# Mutating a nanobody against a PaaI family thioesterase

The target, a PaaI family thioesterase: MNNLFENDDYCFVCGKSNPIGLKARIWNREGKALIDIKIPREYQGYRGVIHGGILSTLLDEAMIYAASSISAKAVTAKIEVKFLKPVLCEREIVVMGEVVKKKKNWVIAEGRIQYKGEKEDLCKGQALIKIWEA

The starting nanobody: QVQLQESGGGVVGPGGSLRLACAFSGRLDSINFMAWFRQTPGEERDFVAAINDSGTFTSYGDFVEGRFTITRDNAKNTVNLQMNFLKPEDTADYYCAAIVLRSAGEEETYWGQGTQVTVSS

Folding the sequences together gives this model.
Amino acid sequence: MNNLFENDDYCFVCGKSNPIGLKARIWNREGKALIDIKIPREYQGYRGVIHGGILSTLLDEAMIYAASSISAKAVTAKIEVKFLKPVLCEREIVVMGEVVKKKKNWVIAEGRIQYKGEKEDLCKGQALIKIWEA
Amino acid sequence: QVQLQESGGGVVGPGGSLRLACAFSGRLDSINFMAWFRQTPGEERDFVAAINDSGTFTSYGDFVEGRFTITRDNAKNTVNLQMNFLKPEDTADYYCAAIVLRSAGEEETYWGQGTQVTVSS
Repeated sequence: MNNLFENDDYCFVCGKSNPIGLKARIWNREGKALIDIKIPREYQGYRGVIHGGILSTLLDEAMIYAASSISAKAVTAKIEVKFLKPVLCEREIVVMGEVVKKKKNWVIAEGRIQYKGEKEDLCKGQALIKIWEA
Repeated sequence: QVQLQESGGGVVGPGGSLRLACAFSGRLDSINFMAWFRQTPGEERDFVAAINDSGTFTSYGDFVEGRFTITRDNAKNTVNLQMNFLKPEDTADYYCAAIVLRSAGEEETYWGQGTQVTVSS
């Protein structure tokens, strides 16, 4: 199973070759990550509101990218999401990830979603992430 | 074509402070991040700090240890680095950078010419 968790260009969030993917632009460095994105209504749950599953996917990606900035390989083992306020489609949002604790072969990461330019958290996430070297 | 111009470098004693500034101009799509890097001779550029376009997200290299603060003024197209409690190890050329994200794992970085910071007793 040495290649089980191999990246390609088909990731639903960041893969540029996935025809139904979000094609997110992601910055990550030194245990932090940021996704700057606008989610179109095609990904809504209730009318005009981004589906909670999509929000969870974005948080997971941001936290994984944060972990990947300090390790060669990372995979989410557990994710917890708190939906604090509805997040509207067609609004620019930022999704942030940060490693908050690192031990041996795992990290704890936290994530947040805000409208761009605002400081109010709309969603929060926490993840347990396994890490290893290639 | 993007132009970045750093200022504020100089010589200070240990424990001193400096404030670096970077003015940027030129035709740009949205710049996603403004950042500072530093470089000592014979080494790769080290990440110092970054701030996103809205100013609400910041990140710092581990060696900063709370001593530096990055801020930006979008009305003036400037980014600043307040450096406090400077150590001899902070001696380096400091470069302003503008970062444009194209896709995950792909970014374009535009560099300034650098400004020298020297910390000596």

The site centers on the target's strands, where Trp27, Leu34 and Met96 offer nonpolar surface among charged residues such as Arg25, Arg29 and Asp36. Loops carrying Lys16 and Gly117 flank it. Numbering runs sequentially along each chain, without an antibody scheme.

All structures and binding effects here come from a prediction model, with nothing measured in a lab. Each mutant is built on the best design so far, the current lead, and compared with it.

Mutant 1. Glu106→Arg leaves the nanobody's predicted hold on the target far looser than the starting design's. Glu106, in CDR3, forms a salt bridge with the target's Lys16, and with arginine there the model finds no reliable binding arrangement. Reversing the charge probably turns attraction into repulsion.

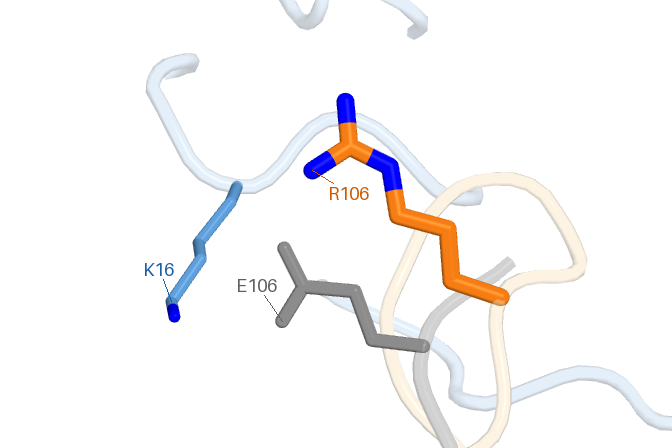
Glu106→Arg beside the target's Lys16, with the old side chain in gray, the new one in orange and target residues in blue. These views use one predicted model apiece and draw its polar contacts as dashes; a bond that most other predictions lack is treated as absent in the text.

Mutant 2. In terms of predicted binding, Asp53→Tyr is an improvement. In CDR2, Asp53 pairs with the target's Lys16-distant loop at Lys116 but also sits near the negatively charged Asp36. Tyrosine only grazes the target's Gly117, so the gain may come from removing that repulsion. The nanobody's Asn32 and Thr56 also pick up hydrogen bonds to the target's Asp36 and Arg112, respectively, though some contacts elsewhere drop away. This becomes the current lead.

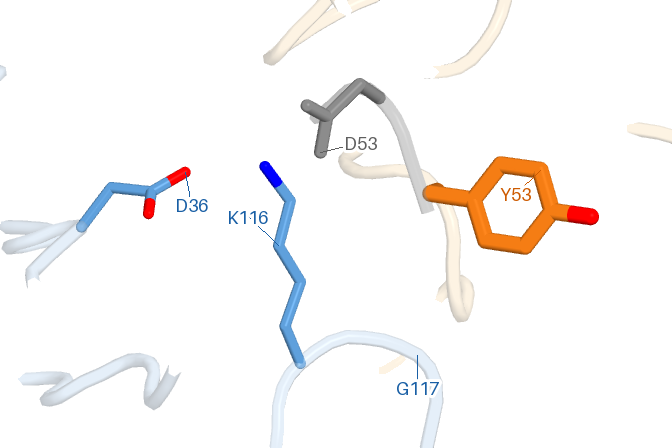
Asp53→Tyr with the target's Asp36, Lys116 and Gly117.

Mutant 3. For Tyr53→Phe, the model expects binding to fall. Without its hydroxyl, the ring brushes the target's Lys116 instead of Gly117, and the nanobody's Thr56 stops packing against the target's Gln114. The hydroxyl may suit this polar edge, but such light contacts don't settle the cause. Tyrosine stays.

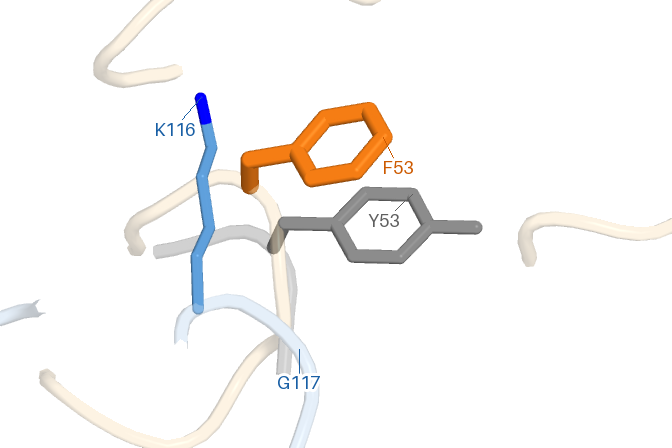
Tyr53→Phe with the target's Lys116 and Gly117.

Mutant 4. The binder with Tyr53→Thr/Leu101→Phe is predicted to underperform the current lead by a wide margin. The model cannot place it with confidence. In the lead, Tyr53 skims the target's Gly117, while Leu101 in CDR3 rests on the target's Arg25 and Trp27. A rigid ring might fit poorly there, but either mutation could be responsible.

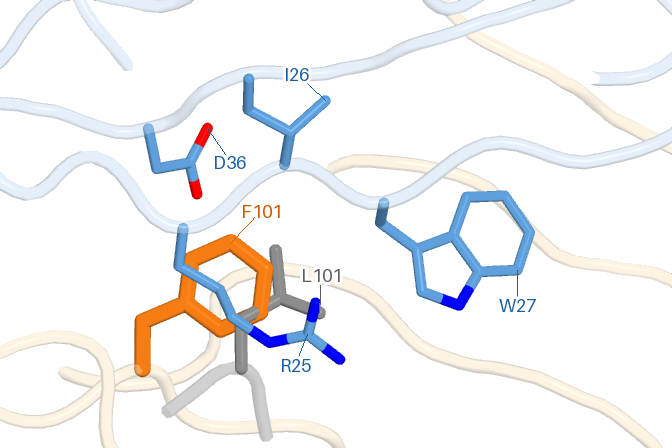
Leu101→Phe with the target's Arg25, Ile26, Trp27 and Asp36.

Mutant 5. Ala50→Phe leaves the modelled grip much looser than the current lead's. Ala50, in CDR2, sets its methyl group against the target's Trp27, and the mutant has no dependable pose. Aromatic rings often pack well together, but this spot seems to lack room for one.

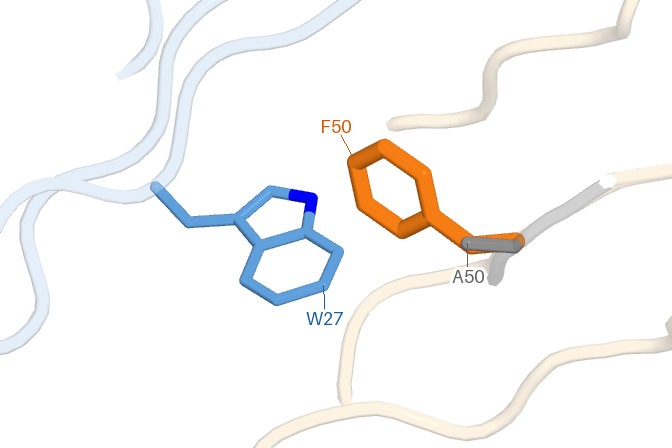
Ala50→Phe with the target's Trp27.

Mutant 6. For predicted binding, Ser103→Pro is a large step backward. Ser103 makes only glancing contact with the target's Lys16 and Ala24 through Ile26, yet replacing it yields no convincing complex. Proline restricts the backbone and lacks an amide hydrogen, so it may distort CDR3 just where the neighboring Ala104 and Gly105 hydrogen-bond to the target's backbone.

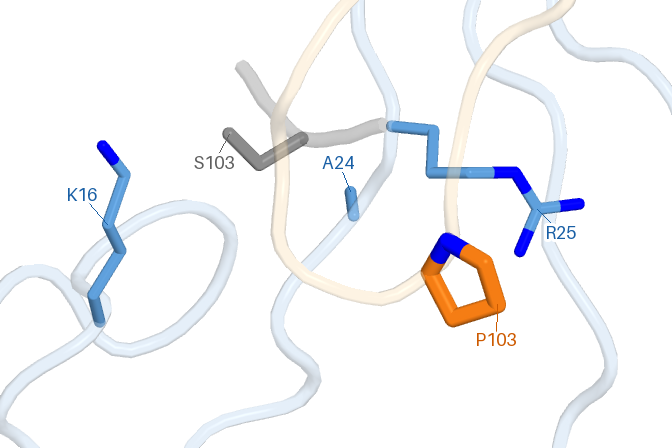
Ser103→Pro laid onto the earlier design's pose, with the target's Lys16, Ala24 and Arg25.

Mutant 7. With Ala104→Phe, the model expects binding to drop. Ala104 packs against the target's Ile26 and shares a backbone hydrogen bond with its Ala24. Phenylalanine lies against the target's Cys14, Gly15 and Lys16 instead. The nanobody's Ser103 gains a bond to the target's Lys23 backbone, but Gly105 loses its bond to the target's Ile26, and Glu106 loses its salt bridge. The bulky ring appears to push CDR3 out of position.

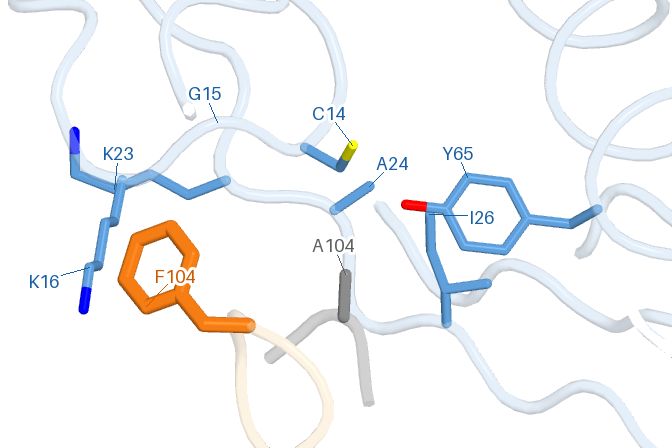
Ala104→Phe with the target's Cys14, Gly15, Lys16, Ala24 and Ile26.

Mutant 8. The binder carrying Glu107→Ser falls far short of the current lead in the prediction. Glu107, in CDR3, forms a salt bridge with the target's Arg29, and the serine version has no trustworthy pose. A short, neutral side chain cannot replace that pairing, which may contribute to the loss.

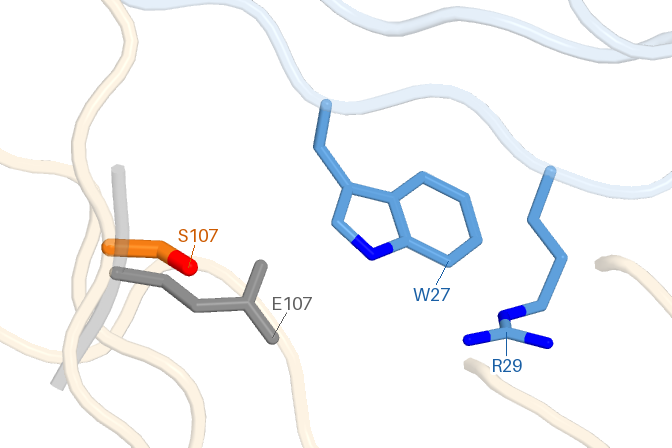
Glu107→Ser with the target's Trp27 and Arg29.

Mutant 9. Ser54→Ala tightens the predicted hold relative to the current lead. Both side chains pack against the target's Gly117, and the new contact appears over in CDR3, where Ser103 forms a backbone hydrogen bond with the target's Ile26. A methyl group may sit more comfortably than a hydroxyl against glycine, though that doesn't explain the distant bond. Ala54 joins Tyr53 in the current lead.

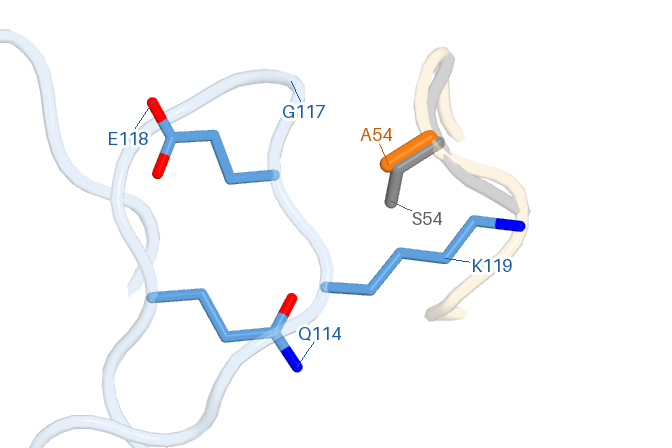
Ser54→Ala with the target's Gln114, Gly117, Glu118 and Lys119.

Mutant 10. As far as computed binding goes, Phe33→Leu/Arg102→Leu improves on the current lead. Leu33, in CDR1, keeps phenylalanine's packing against the target's Trp27 and Leu34. Position 102 in CDR3 still only brushes the target's Arg25, but no longer brings a positive charge near it. The nanobody's Phe47 and Ala104 add packing against the target's Glu30 and Tyr65, respectively. A better fit or less repulsion could explain the gain, and the two mutations can't be separated. Both carry forward.

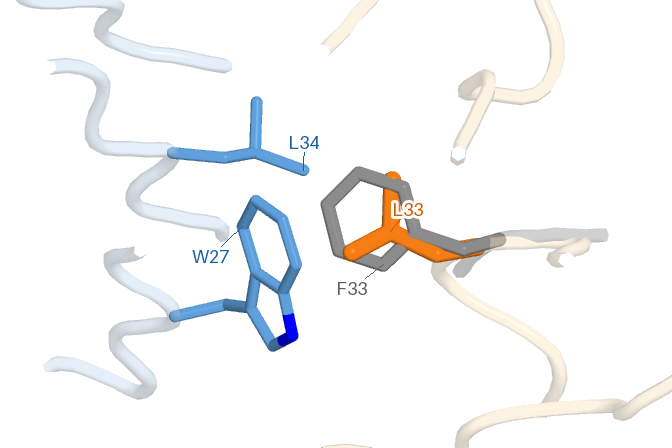
Phe33→Leu with the target's Trp27 and Leu34.

Mutant 11. For Tyr53→Trp/Phe57→Leu, the model expects binding to fall sharply. In CDR2, Phe57 spans the target's Trp27, Lys32, Ala33, Leu34 and Met96, while leucine reaches only Lys32 and Met96. Trp53 merely grazes the target's Gly117, which Tyr53 now packs against. The nanobody's Ser59 gains contacts, but Ser103 loses its backbone bond. Reduced coverage of the nonpolar patch is a plausible cause, although tryptophan may share the blame.

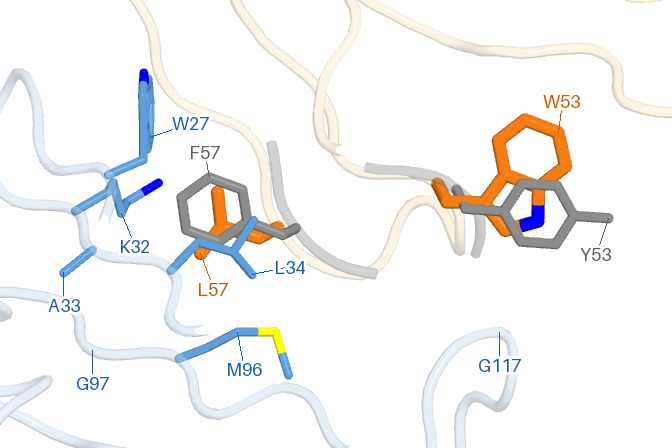
Tyr53→Trp/Phe57→Leu with the target's Trp27, Lys32, Ala33, Leu34, Met96 and Gly117.

Mutant 12. The binder with Ala54→Arg is predicted to trail the current lead badly. Arginine keeps alanine's packing against the target's Gly117 and adds a hydrogen bond to its backbone. However, the nanobody's Tyr53 comes off that glycine, and its Ser103 and Ala104 lose their contacts with the target's Ile26. The long side chain seems to gain a local bond at the cost of shifting the wider interface.

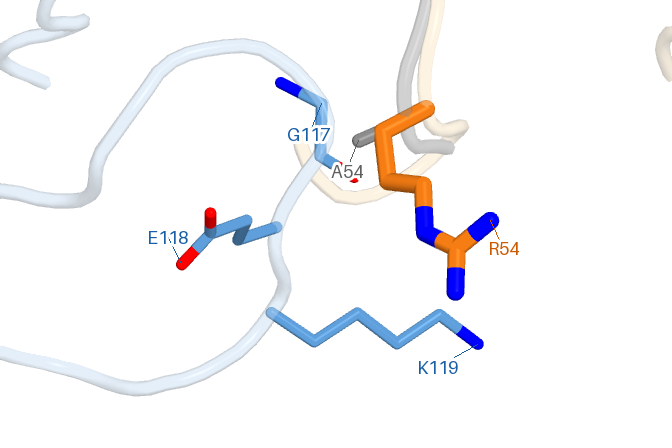
Ala54→Arg with the target's Gly117, Glu118 and Lys119.

Mutant 13. Leu101→Ile leaves the predicted hold about as it was. Isoleucine covers the same target residues as leucine: Arg25, Ile26 and Trp27. New hydrogen bonds from the nanobody's Ser59 and Glu107 bring no clear benefit. The position appears to accept either branched hydrocarbon of this size, and the lead keeps leucine.

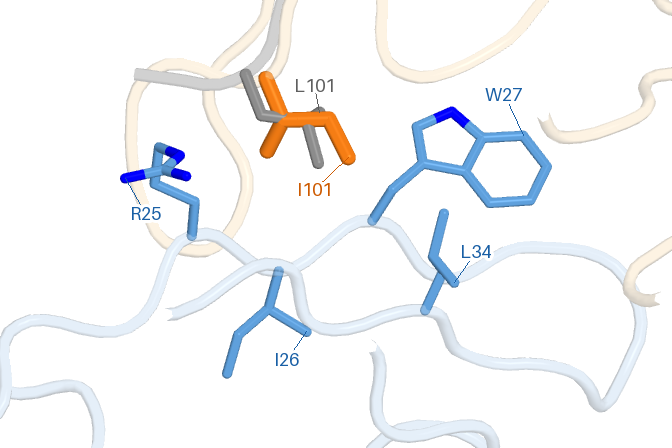
Leu101→Ile with the target's Arg25, Ile26, Trp27 and Leu34.

Mutant 14. In terms of modelled binding, Ala54→Leu/Thr56→Val is a major step back. No reliable complex emerges. In the lead, Ala54 sits against the target's Gly117, while Thr56 hydrogen-bonds to the target's Gln114 and, through a backbone contact, Arg112. Valine keeps threonine's shape but lacks its hydroxyl, and leucine adds bulk beside the glycine. Either change could be costly.

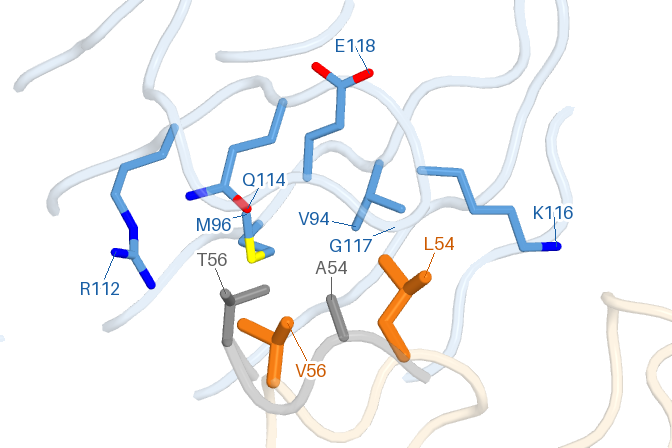
Ala54→Leu/Thr56→Val with the target's Met96, Arg112, Gln114 and Gly117.

Mutant 15. With Asn32→Met/Glu107→Ile, binding is expected to decline. In CDR1, methionine trades Asn32's hydrogen bond to the target's Asp36 for packing against Trp27 and Leu34 through Asp36. Glu107 in this lead only skims the target's Trp27, and isoleucine lies against Arg25 instead. Meanwhile, the nanobody's Leu101 leaves the target's Trp27, and Ser103 and Ala104 lose their backbone bonds. The added packing apparently fails to make up for this, though neither mutation is tested alone.

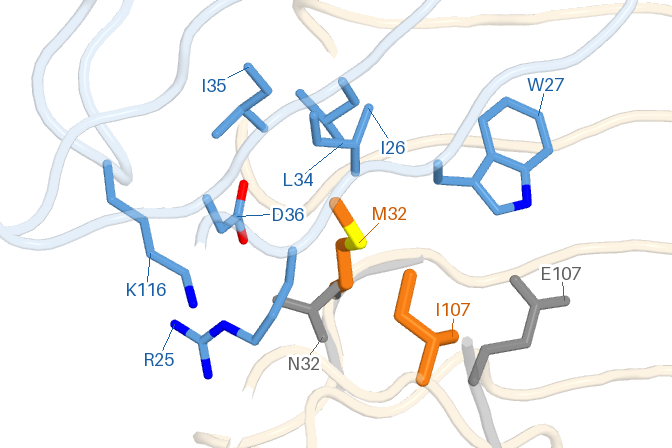
Asn32→Met/Glu107→Ile with the target's Arg25, Trp27, Leu34, Ile35 and Asp36.

Mutant 16. The binder with Leu101→Asn comes out far behind the current lead in predicted binding. Asparagine keeps contact with the target's Arg25 but gives up Ile26 and Trp27. The backbone bonds from the nanobody's Ser103 and Ala104 disappear too, and a new salt bridge between its Glu107 and the target's Arg25 doesn't compensate. Since isoleucine is tolerated here, nonpolar packing probably helps seat CDR3.

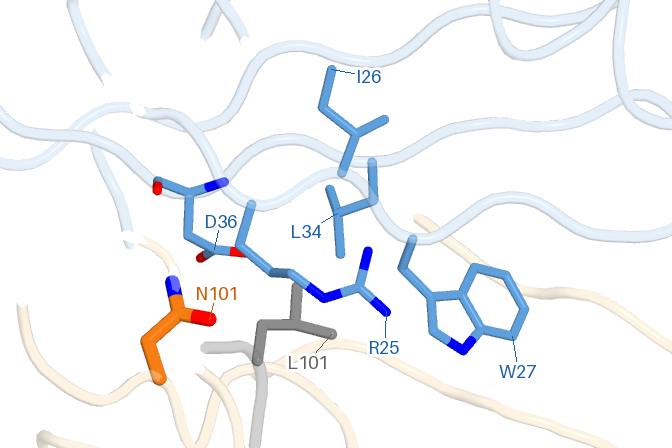
Leu101→Asn with the target's Arg25, Ile26, Trp27, Leu34 and Asp36.

Mutant 17. Ile99→Val leaves the computed hold much looser than the current lead's. Either side chain makes only slight contact with the target's Trp27. Further along CDR3, though, Ser103 loses its bond to the target's Ile26, and Ala104 stops packing against the target's Ile26 and Tyr65. Ile99 may support the loop's shape, as its direct contact can't account for so large an effect.

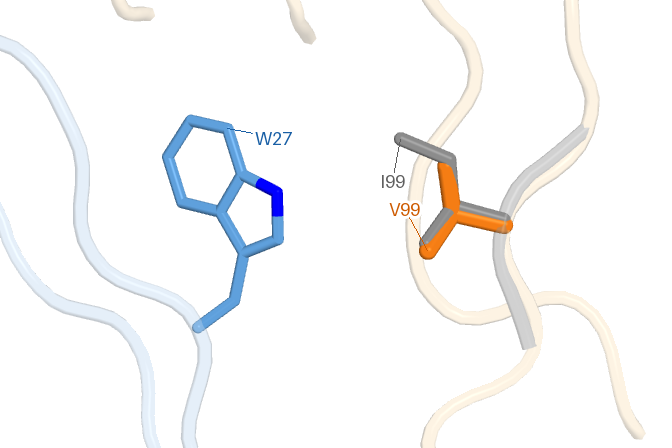
Ile99→Val with the target's Trp27.

The best design overall is mutant 10, which carries Phe33→Leu/Asp53→Tyr/Ser54→Ala/Arg102→Leu. It is predicted to bind far better than the starting nanobody, with a confidently modelled interface.

Its sequence: QVQLQESGGGVVGPGGSLRLACAFSGRLDSINLMAWFRQTPGEERDFVAAINYAGTFTSYGDFVEGRFTITRDNAKNTVNLQMNFLKPEDTADYYCAAIVLLSAGEEETYWGQGTQVTVSS

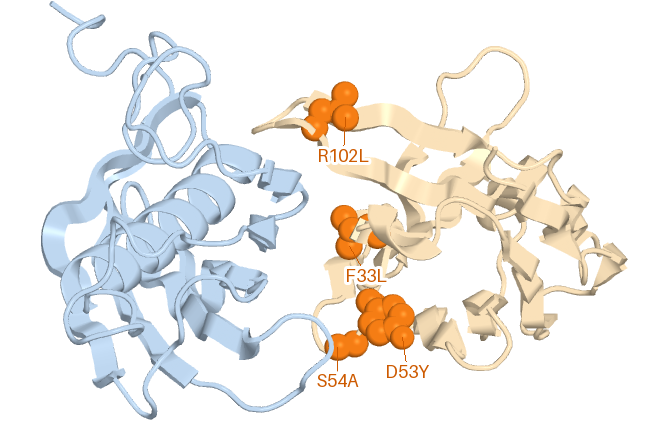
The whole final complex, with the target in pale blue, the nanobody in pale orange and side chains that differ from the start as orange spheres.

The predictions favor a binder that surrounds the target's Trp27 with well-fitted nonpolar side chains: a small Ala50, leucine or isoleucine at 101, and Leu33, Phe47 and Phe57, the last reaching across to the target's Leu34 and Met96. They also favor a CDR3 whose residues 103 to 105 pair with the target's backbone at Ala24 and Ile26, with Ala104 kept small and Ile99 retained.

Around the rim, the preferred design pairs Glu106 with the target's Lys16, Asn32 with its Asp36, and Thr56 with its Arg112 and Gln114. Tyr53 and a compact Ala54 meet the target's Gly117. Glu107 is worth keeping, although its salt bridge is absent from the final model.

The predictions argue against bulk at binder positions 50, 54 and 104, a negative charge at 53, a positive one at 106, asparagine at 101 and proline at 103. New contacts repeatedly fail to help when they come at the expense of CDR3's backbone pairing.